User: How does this starting nanobody sit on its target, a STAS/SEC14 domain-containing protein?

Target: MQAPEQQIHIDRANKLVDVRISGFVTAEDASWLGEDVRAAIRTFGGDVGKHVTLYDMAHLEIAPGETVEIVKAMFVNPHVRPLWARKVAIVTGSALGRLQLQRLRDARSDIALFDDRETARDWLLAP

Starting nanobody: EVQLVESGGGLVKPGGSLRLSCAASGFPLSDYYLFWFRQAPGKEREFVSAINPAGSTEYADSVKGRFTISRDNAKNSLYLQMNSLRAEDTAVYYCVTGDIRGGLFRLYWGQGTLVTVSS

This is the structural model for those sequences.
């Protein structure tokens, strides 16, 4: 199993937070990974809410039975609400991950799912 | 290498005050987004306060009006003044820097200082 890795890039010109998460992630890992993304979002200050966020999870592996807790820690956590982006795109390559991420959209309708980064990015940057 | 050393934690009664300090070495704090985070036993880490390079501040709702973040660029230090402390403020407090230059966002964490609010 690969150790979890997260890279966060900030594109200020496009108000884009670009997050790439890979490796094997447990619910415990997801808690601190989510806080790191929120710290990056806070650097937008008054532009929080005007930003867009890309989550590239194409190479993410999730422990069996922990998907619901990981989704809650990353996306549904009450501390996330003040930091909601204008748009959120998630790139996933897993049918199982896609099924669980569809349930996330019941809680946050601003999220869209994609198979590839370019389509997701184009959607995020469209008016 | 970035190094952050927190100090000023301790035991204090409810309603009391503490001032936390964070000394930075290996980089100038003035160029960075600066944070205080805390983690209570058995809970996830939570945001407490932030100050940006321009001096603009942000606070978690649970600490607004009681905590004040500040920075002294000459001493390369970050501070958190904590007033009207409550039992629920008991936690390990972390000084954290966010490097946003060059597009890649990275966080550097201190080792933490324990604050215990108890009768």
């Amino acid at each position: 199993m690969q150790a979890p890795e997260q890279q966060i890039h900030i594109d200020r010109a496009n108000k884009l937070v670009d997050v790439r998460i890979s490796g094997f992630v447990t619910a415990e890992d997801a808690s601190w990974l989510g806080e790191d993304v929120r710290a990056a979002i806070r650097t937008f200050g008054g532009d929080v809410g005007k930003h867009v966020t890309l989550y590239d999870m194409a190479h993410l592996e999730i422990a069996p039975g922990e998907t619901v807790e990981i989704v809650k820690a990353m996306f549904v956590n009450p501390h996330v609400r003040p930091l909601w982006a204008r748009k959120v795109a998630i790139v996933t390559g897993s049918a199982l991950g896609r099924l669980q991420l569809q349930r996330l959209r019941d809680a946050r309708s601003d999220i869209a799912l994609f198979d590839d980064r370019e389509t997701a990015r184009d959607w995020l940057l469209a008016p | 290498e970035v190094q952050l050393v927190e100090s000023g934690g301790g035991l204090v009664k409810p309603g009391g005050s503490l001032r936390l300090s964070c000394a930075a070495s290996g980089f100038p704090l003035s160029d960075y987004y600066l944070f205080w985070f805390r983690q209570a036993p058995g809970k996830e880490r939570e945001f407490v306060s932030a100050i940006n390079p321009a001096g603009s501040t942000e606070y978690a709702d649970s600490v607004k009006g009681r905590f004040t973040i500040s920075r002294d660029n000459a001493k390369n230090s970050l501070y958190l003044q904590m007033n009207s402390l409550r039992a629920e403020d008991t936690a390990v407090y972390y000084c954290v820097t966010g490097d946003i230059r060059g597009g890649l966002f990275r966080l550097y964490w201190g080792q933490g200082t324990l604050v215990t609010v108890s009768s």

Reply: The structures and binding effects here all come from computational prediction, with nothing measured. The binder's CDR3 runs along a target strand, with G103 and F105 forming backbone hydrogen bonds to the backbones of target I10 and I8. The F105 ring lies against target I8, I10, A39 and A40, where that strand meets a helix, and binder L104 touches target H9.

Along the target helix, binder Y33 meets T43, F35 covers A39 and R42, and L107 rests on D36 and A39. Target R42 also forms a salt bridge with binder E58 and touches binder F47. Framework residues E44 and R45 reach target S31 and W32, respectively.

User: What does F105R do?

Reply: Predicted affinity falls sharply, and the starting design remains the parent. The variant has no reliable placement on the target. Arginine puts a charge where the ring covered two isoleucines and two alanines, which probably suits this nonpolar patch poorly.

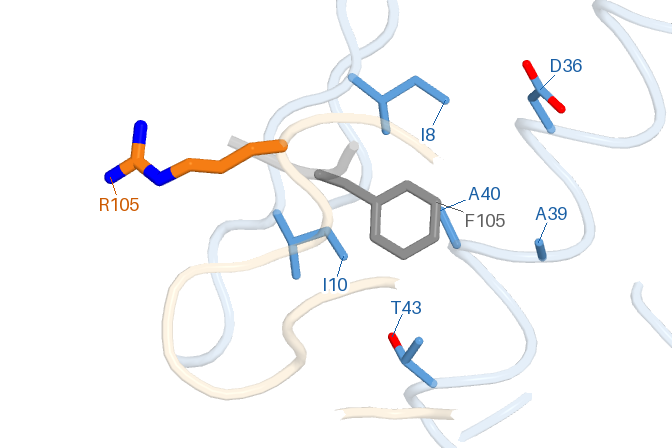
F105R is overlaid on the parent's pose near target I8, I10, A39 and A40, with the old side chain gray, the new one orange and target residues blue. Throughout, dashed lines are the polar contacts of just the one model drawn; the text follows the consensus of the predictions, so the two can differ.

User: And Y33H, in CDR1?

Reply: Predicted binding is stronger, so this variant becomes the parent. Both rings lie against target T43, so the contacts do not explain the gain. The smaller histidine may simply fit more easily there.

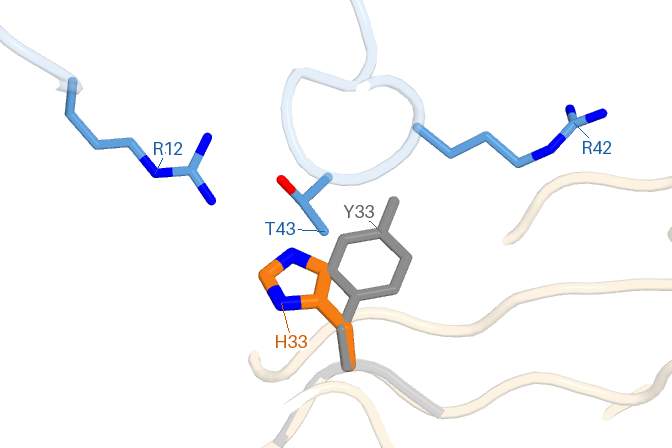
Y33H is shown with target R12, R42 and T43.

User: What happens with F35V?

Reply: Predicted binding is much weaker, and F35 stays. Its ring spans target A39 and R42, whereas the valine variant finds no dependable binding position. A short, branched side chain probably cannot reach across that stretch of helix.

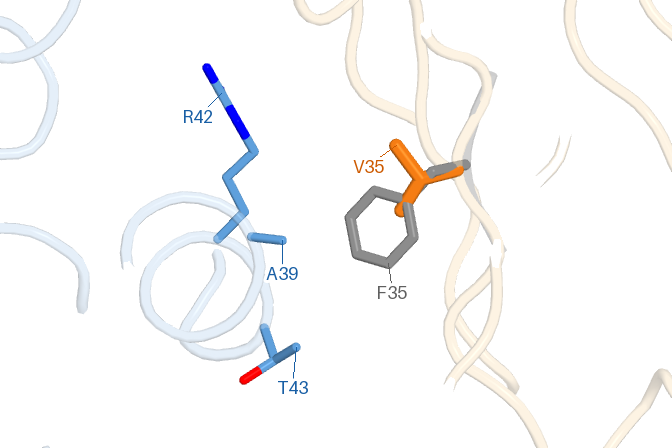
F35V is overlaid on the parent's pose beside target A39, R42 and T43.

User: How does H33S compare?

Reply: Predicted affinity is essentially unchanged, and the parent keeps H33. Serine only grazes target T43, which binder F105 now also contacts. This suggests that a ring at position 33 is dispensable, perhaps because F105 can cover part of the same surface.

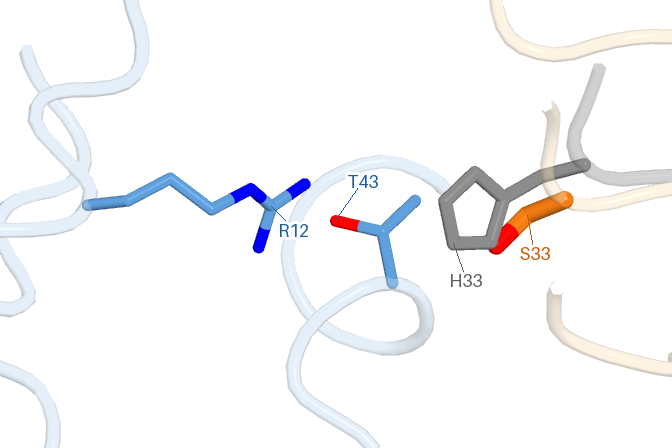
H33S appears with target R12 and T43.

User: What about L107P in CDR3?

Reply: It brings a large fall in predicted affinity, so L107 is retained. Leucine touches target D36 and A39, while proline keeps only D36. Losing nonpolar cover over A39 is a likely cost, and proline's restricted backbone may also strain the loop.

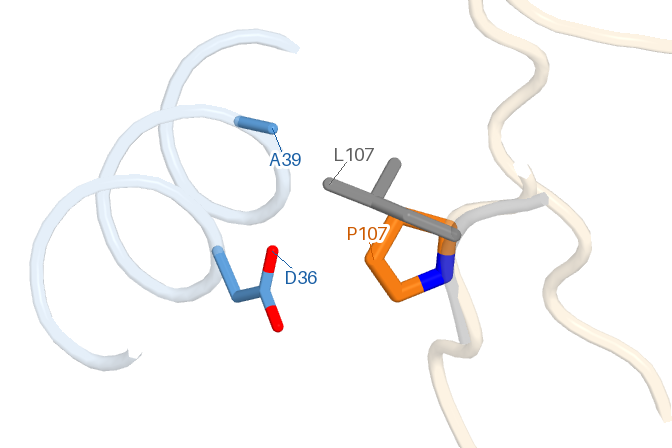
L107P is shown beside target D36 and A39.

User: How does G102Q/G103N/F105A/L107R fare?

Reply: Predicted binding is far weaker, and the parent stands. No convincing complex emerges. In the parent, G102 brushes target H9, G103 bonds to target I10, and F105 and L107 cover the surface around target A39. Removing the ring, adding a charge and replacing flexible glycines could each hurt, but their effects cannot be separated here.

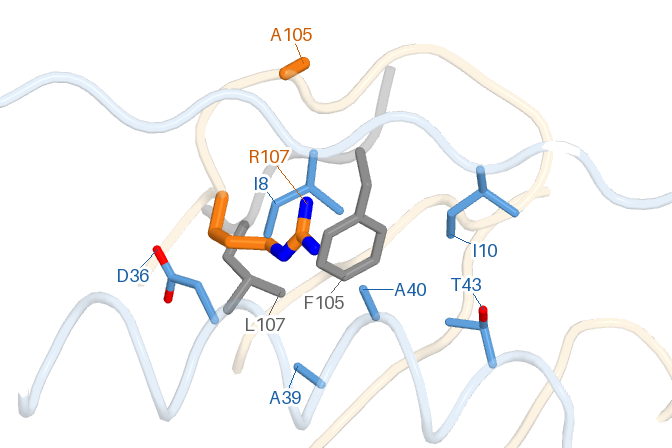
F105A and L107R are overlaid on the parent's pose near target I8, I10, D36, A39 and A40.

User: What does H33K give?

Reply: Predicted affinity drops steeply, so H33 remains. Histidine rests against target T43, but the lysine variant cannot be placed with confidence. Since tyrosine, histidine and serine are all accommodated, the trouble may be a long, positively charged side chain near target R12 and R42.

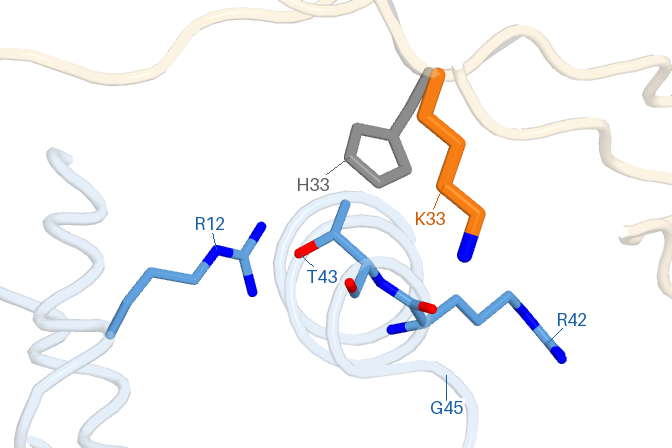
H33K is overlaid on the parent's pose with target R12, R42 and T43.

User: And F35V/G102H/G103L/F105V?

Reply: This variant is predicted to bind much more weakly, and none of it is kept. How it would sit is uncertain. Valines replace both the ring on target A39 and R42 and the ring between the target's strand and helix, while bulky residues replace the glycines beside target H9 and I10. F35V is already very damaging alone, so the other substitutions' share is unclear.

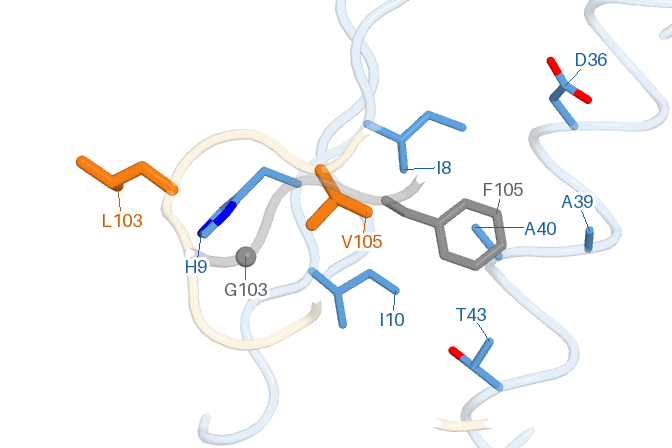
F105V and G103L are shown with target I8, H9, I10, A39 and A40.

User: What is the effect of L104Y?

Reply: Predicted affinity falls, leaving the parent as it is. In this parent, L104 contacts target Q7. Tyrosine reaches both Q7 and H9, and binder F105 gains target T43, so added contact does not guarantee improvement. The hydroxyl might be awkward to accommodate, but the contacts offer no clear reason.

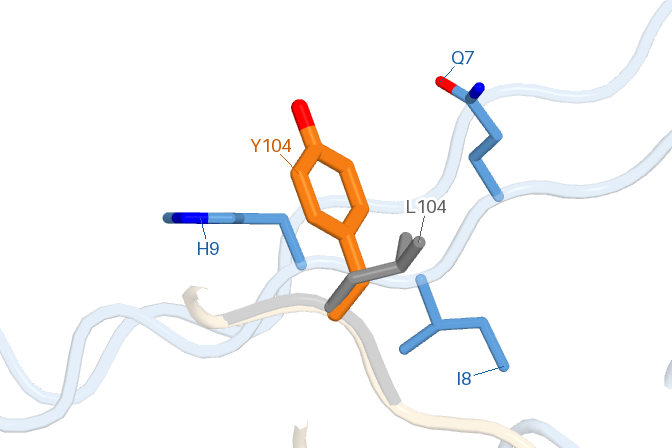
L104Y appears beside target Q7, I8 and H9.

User: How about Y32H in CDR1?

Reply: Predicted affinity rises, and the new parent carries H32 alongside H33. Neither tyrosine nor histidine at position 32 makes a lasting contact with the target. Any benefit is presumably indirect, perhaps through the shape of CDR1.

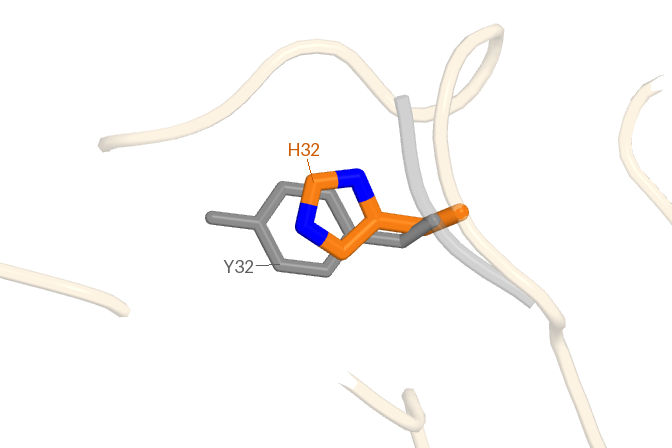
Y32H is shown with no target residue near enough to draw.

User: What does P28T do in the same loop?

Reply: Predicted binding is about the same, and P28 stays. Neither residue consistently touches the target, and proline's rigidity seems to matter little at this spot.

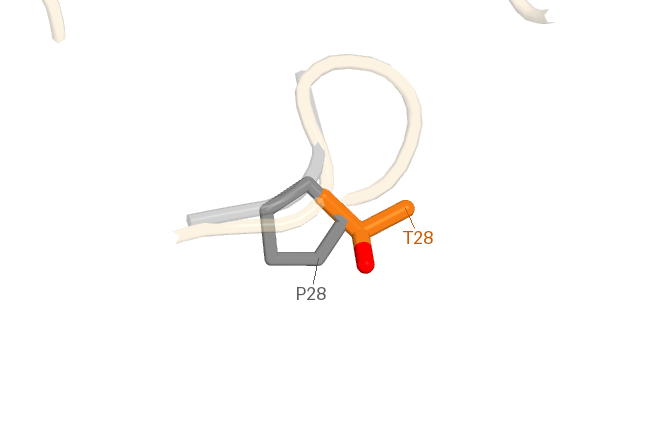
P28T is shown without target residues, as none lies close enough.

User: What comes of L34N/G98A/R101P/L104F?

Reply: Predicted binding is stronger, and all four substitutions pass into the parent. Where L104 only skims target Q7, I8 and H9 in the preceding parent, F104 settles against Q7 and H9. The backbone of binder G102 gains a hydrogen bond to target H9, while binder F37 loses its contact with target E35.

Positions 34, 98 and 101 have no persistent target contact before or after. The phenyl ring may suit the strand's surface, and P101 may help shape CDR3, but no single substitution can take the credit.

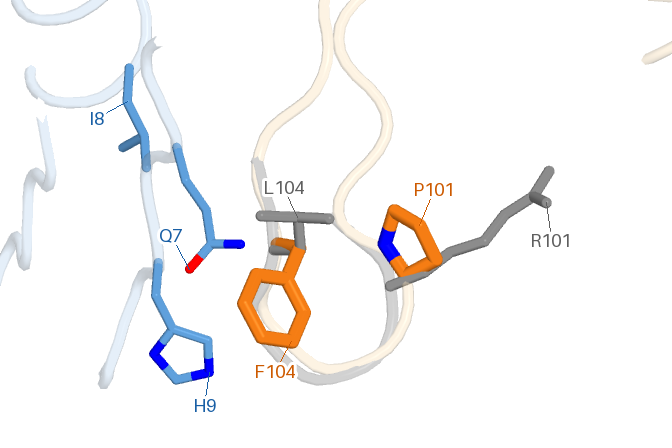
L104F and R101P are shown with target Q7, I8 and H9.

User: And G102T?

Reply: Predicted affinity falls a long way, so G102 is kept. Its backbone hydrogen bond to target H9 disappears, and threonine makes no stable contact in its place. Glycine probably permits a backbone turn that a branched residue resists.

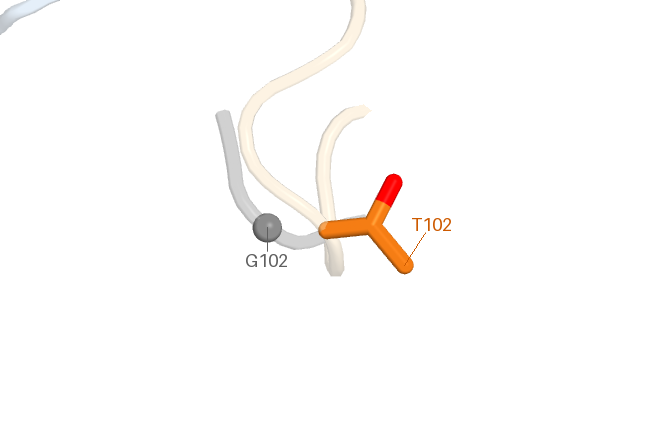
G102T appears with no target residue within drawing range.

User: How does F35W turn out?

Reply: Much weaker binding is predicted, and the parent retains F35. Tryptophan keeps target A39 but trades R42 for T43, and binder E58 no longer nestles against target R42. With valine also unfavorable, the site appears to need something close to phenylalanine's size, able to reach R42 without disturbing it.

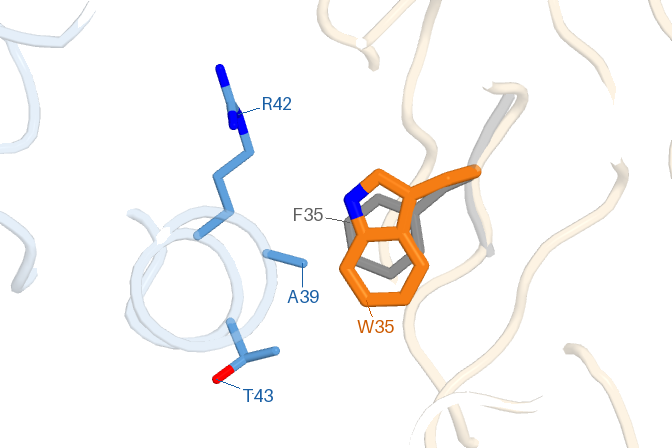
F35W is shown beside target A39, R42 and T43.

User: What happens with G103M?

Reply: Predicted affinity falls heavily, and G103 stays. The backbone pairing with target I10 gives way to a backbone hydrogen bond to target H9. Binder G102 loses its own bond to H9, and binder I100 and E58 lose their packing against target I10 and R42, respectively. Adding this side chain probably shifts the loop out of alignment with the strand.

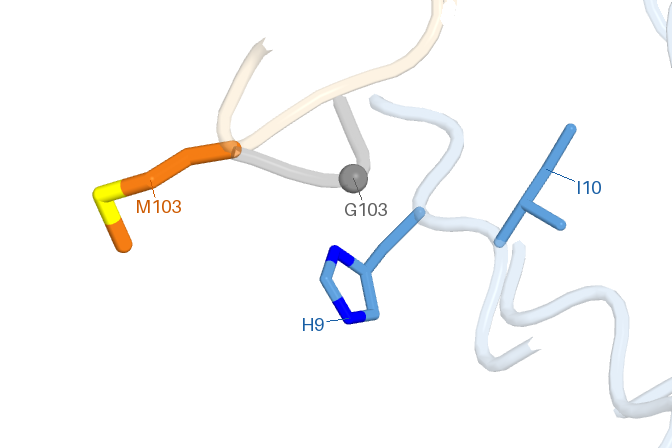
G103M appears with target H9 and I10.

User: Which design comes out best overall?

Reply: It is the one carrying Y32H/Y33H/L34N/G98A/R101P/L104F. Its predicted binding is far stronger than the starting design's, and its interface is modelled with confidence.

Final nanobody: EVQLVESGGGLVKPGGSLRLSCAASGFPLSDHHNFWFRQAPGKEREFVSAINPAGSTEYADSVKGRFTISRDNAKNSLYLQMNSLRAEDTAVYYCVTADIPGGFFRLYWGQGTLVTVSS

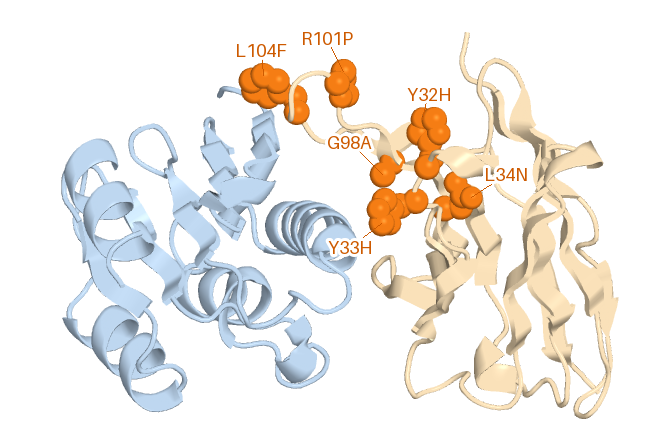
The whole final complex shows the target in pale blue and the binder in pale orange, with side chains that differ from the start as orange spheres.

User: What does this target want from a binder?

Reply: The predictions favor a CDR3 that pairs with the target strand from I8 to I10, with glycines at binder positions 102 and 103. They also favor nonpolar cover over the neighboring helix: binder F105 between target I8, I10, A39 and A40, L107 on A39, and F35 across A39 and R42. Binder F47 and E58 engage target R42, and E44 bonds to target S31, though no variant tests these three.

Histidine is favored over tyrosine at binder positions 32 and 33, with serine about as good at 33. Phenylalanine at 104 is supported only together with N34, A98 and P101. The predictions argue against lysine at 33, valine or tryptophan at 35, tyrosine at 104, arginine at 105, proline at 107, and bulk in place of either glycine.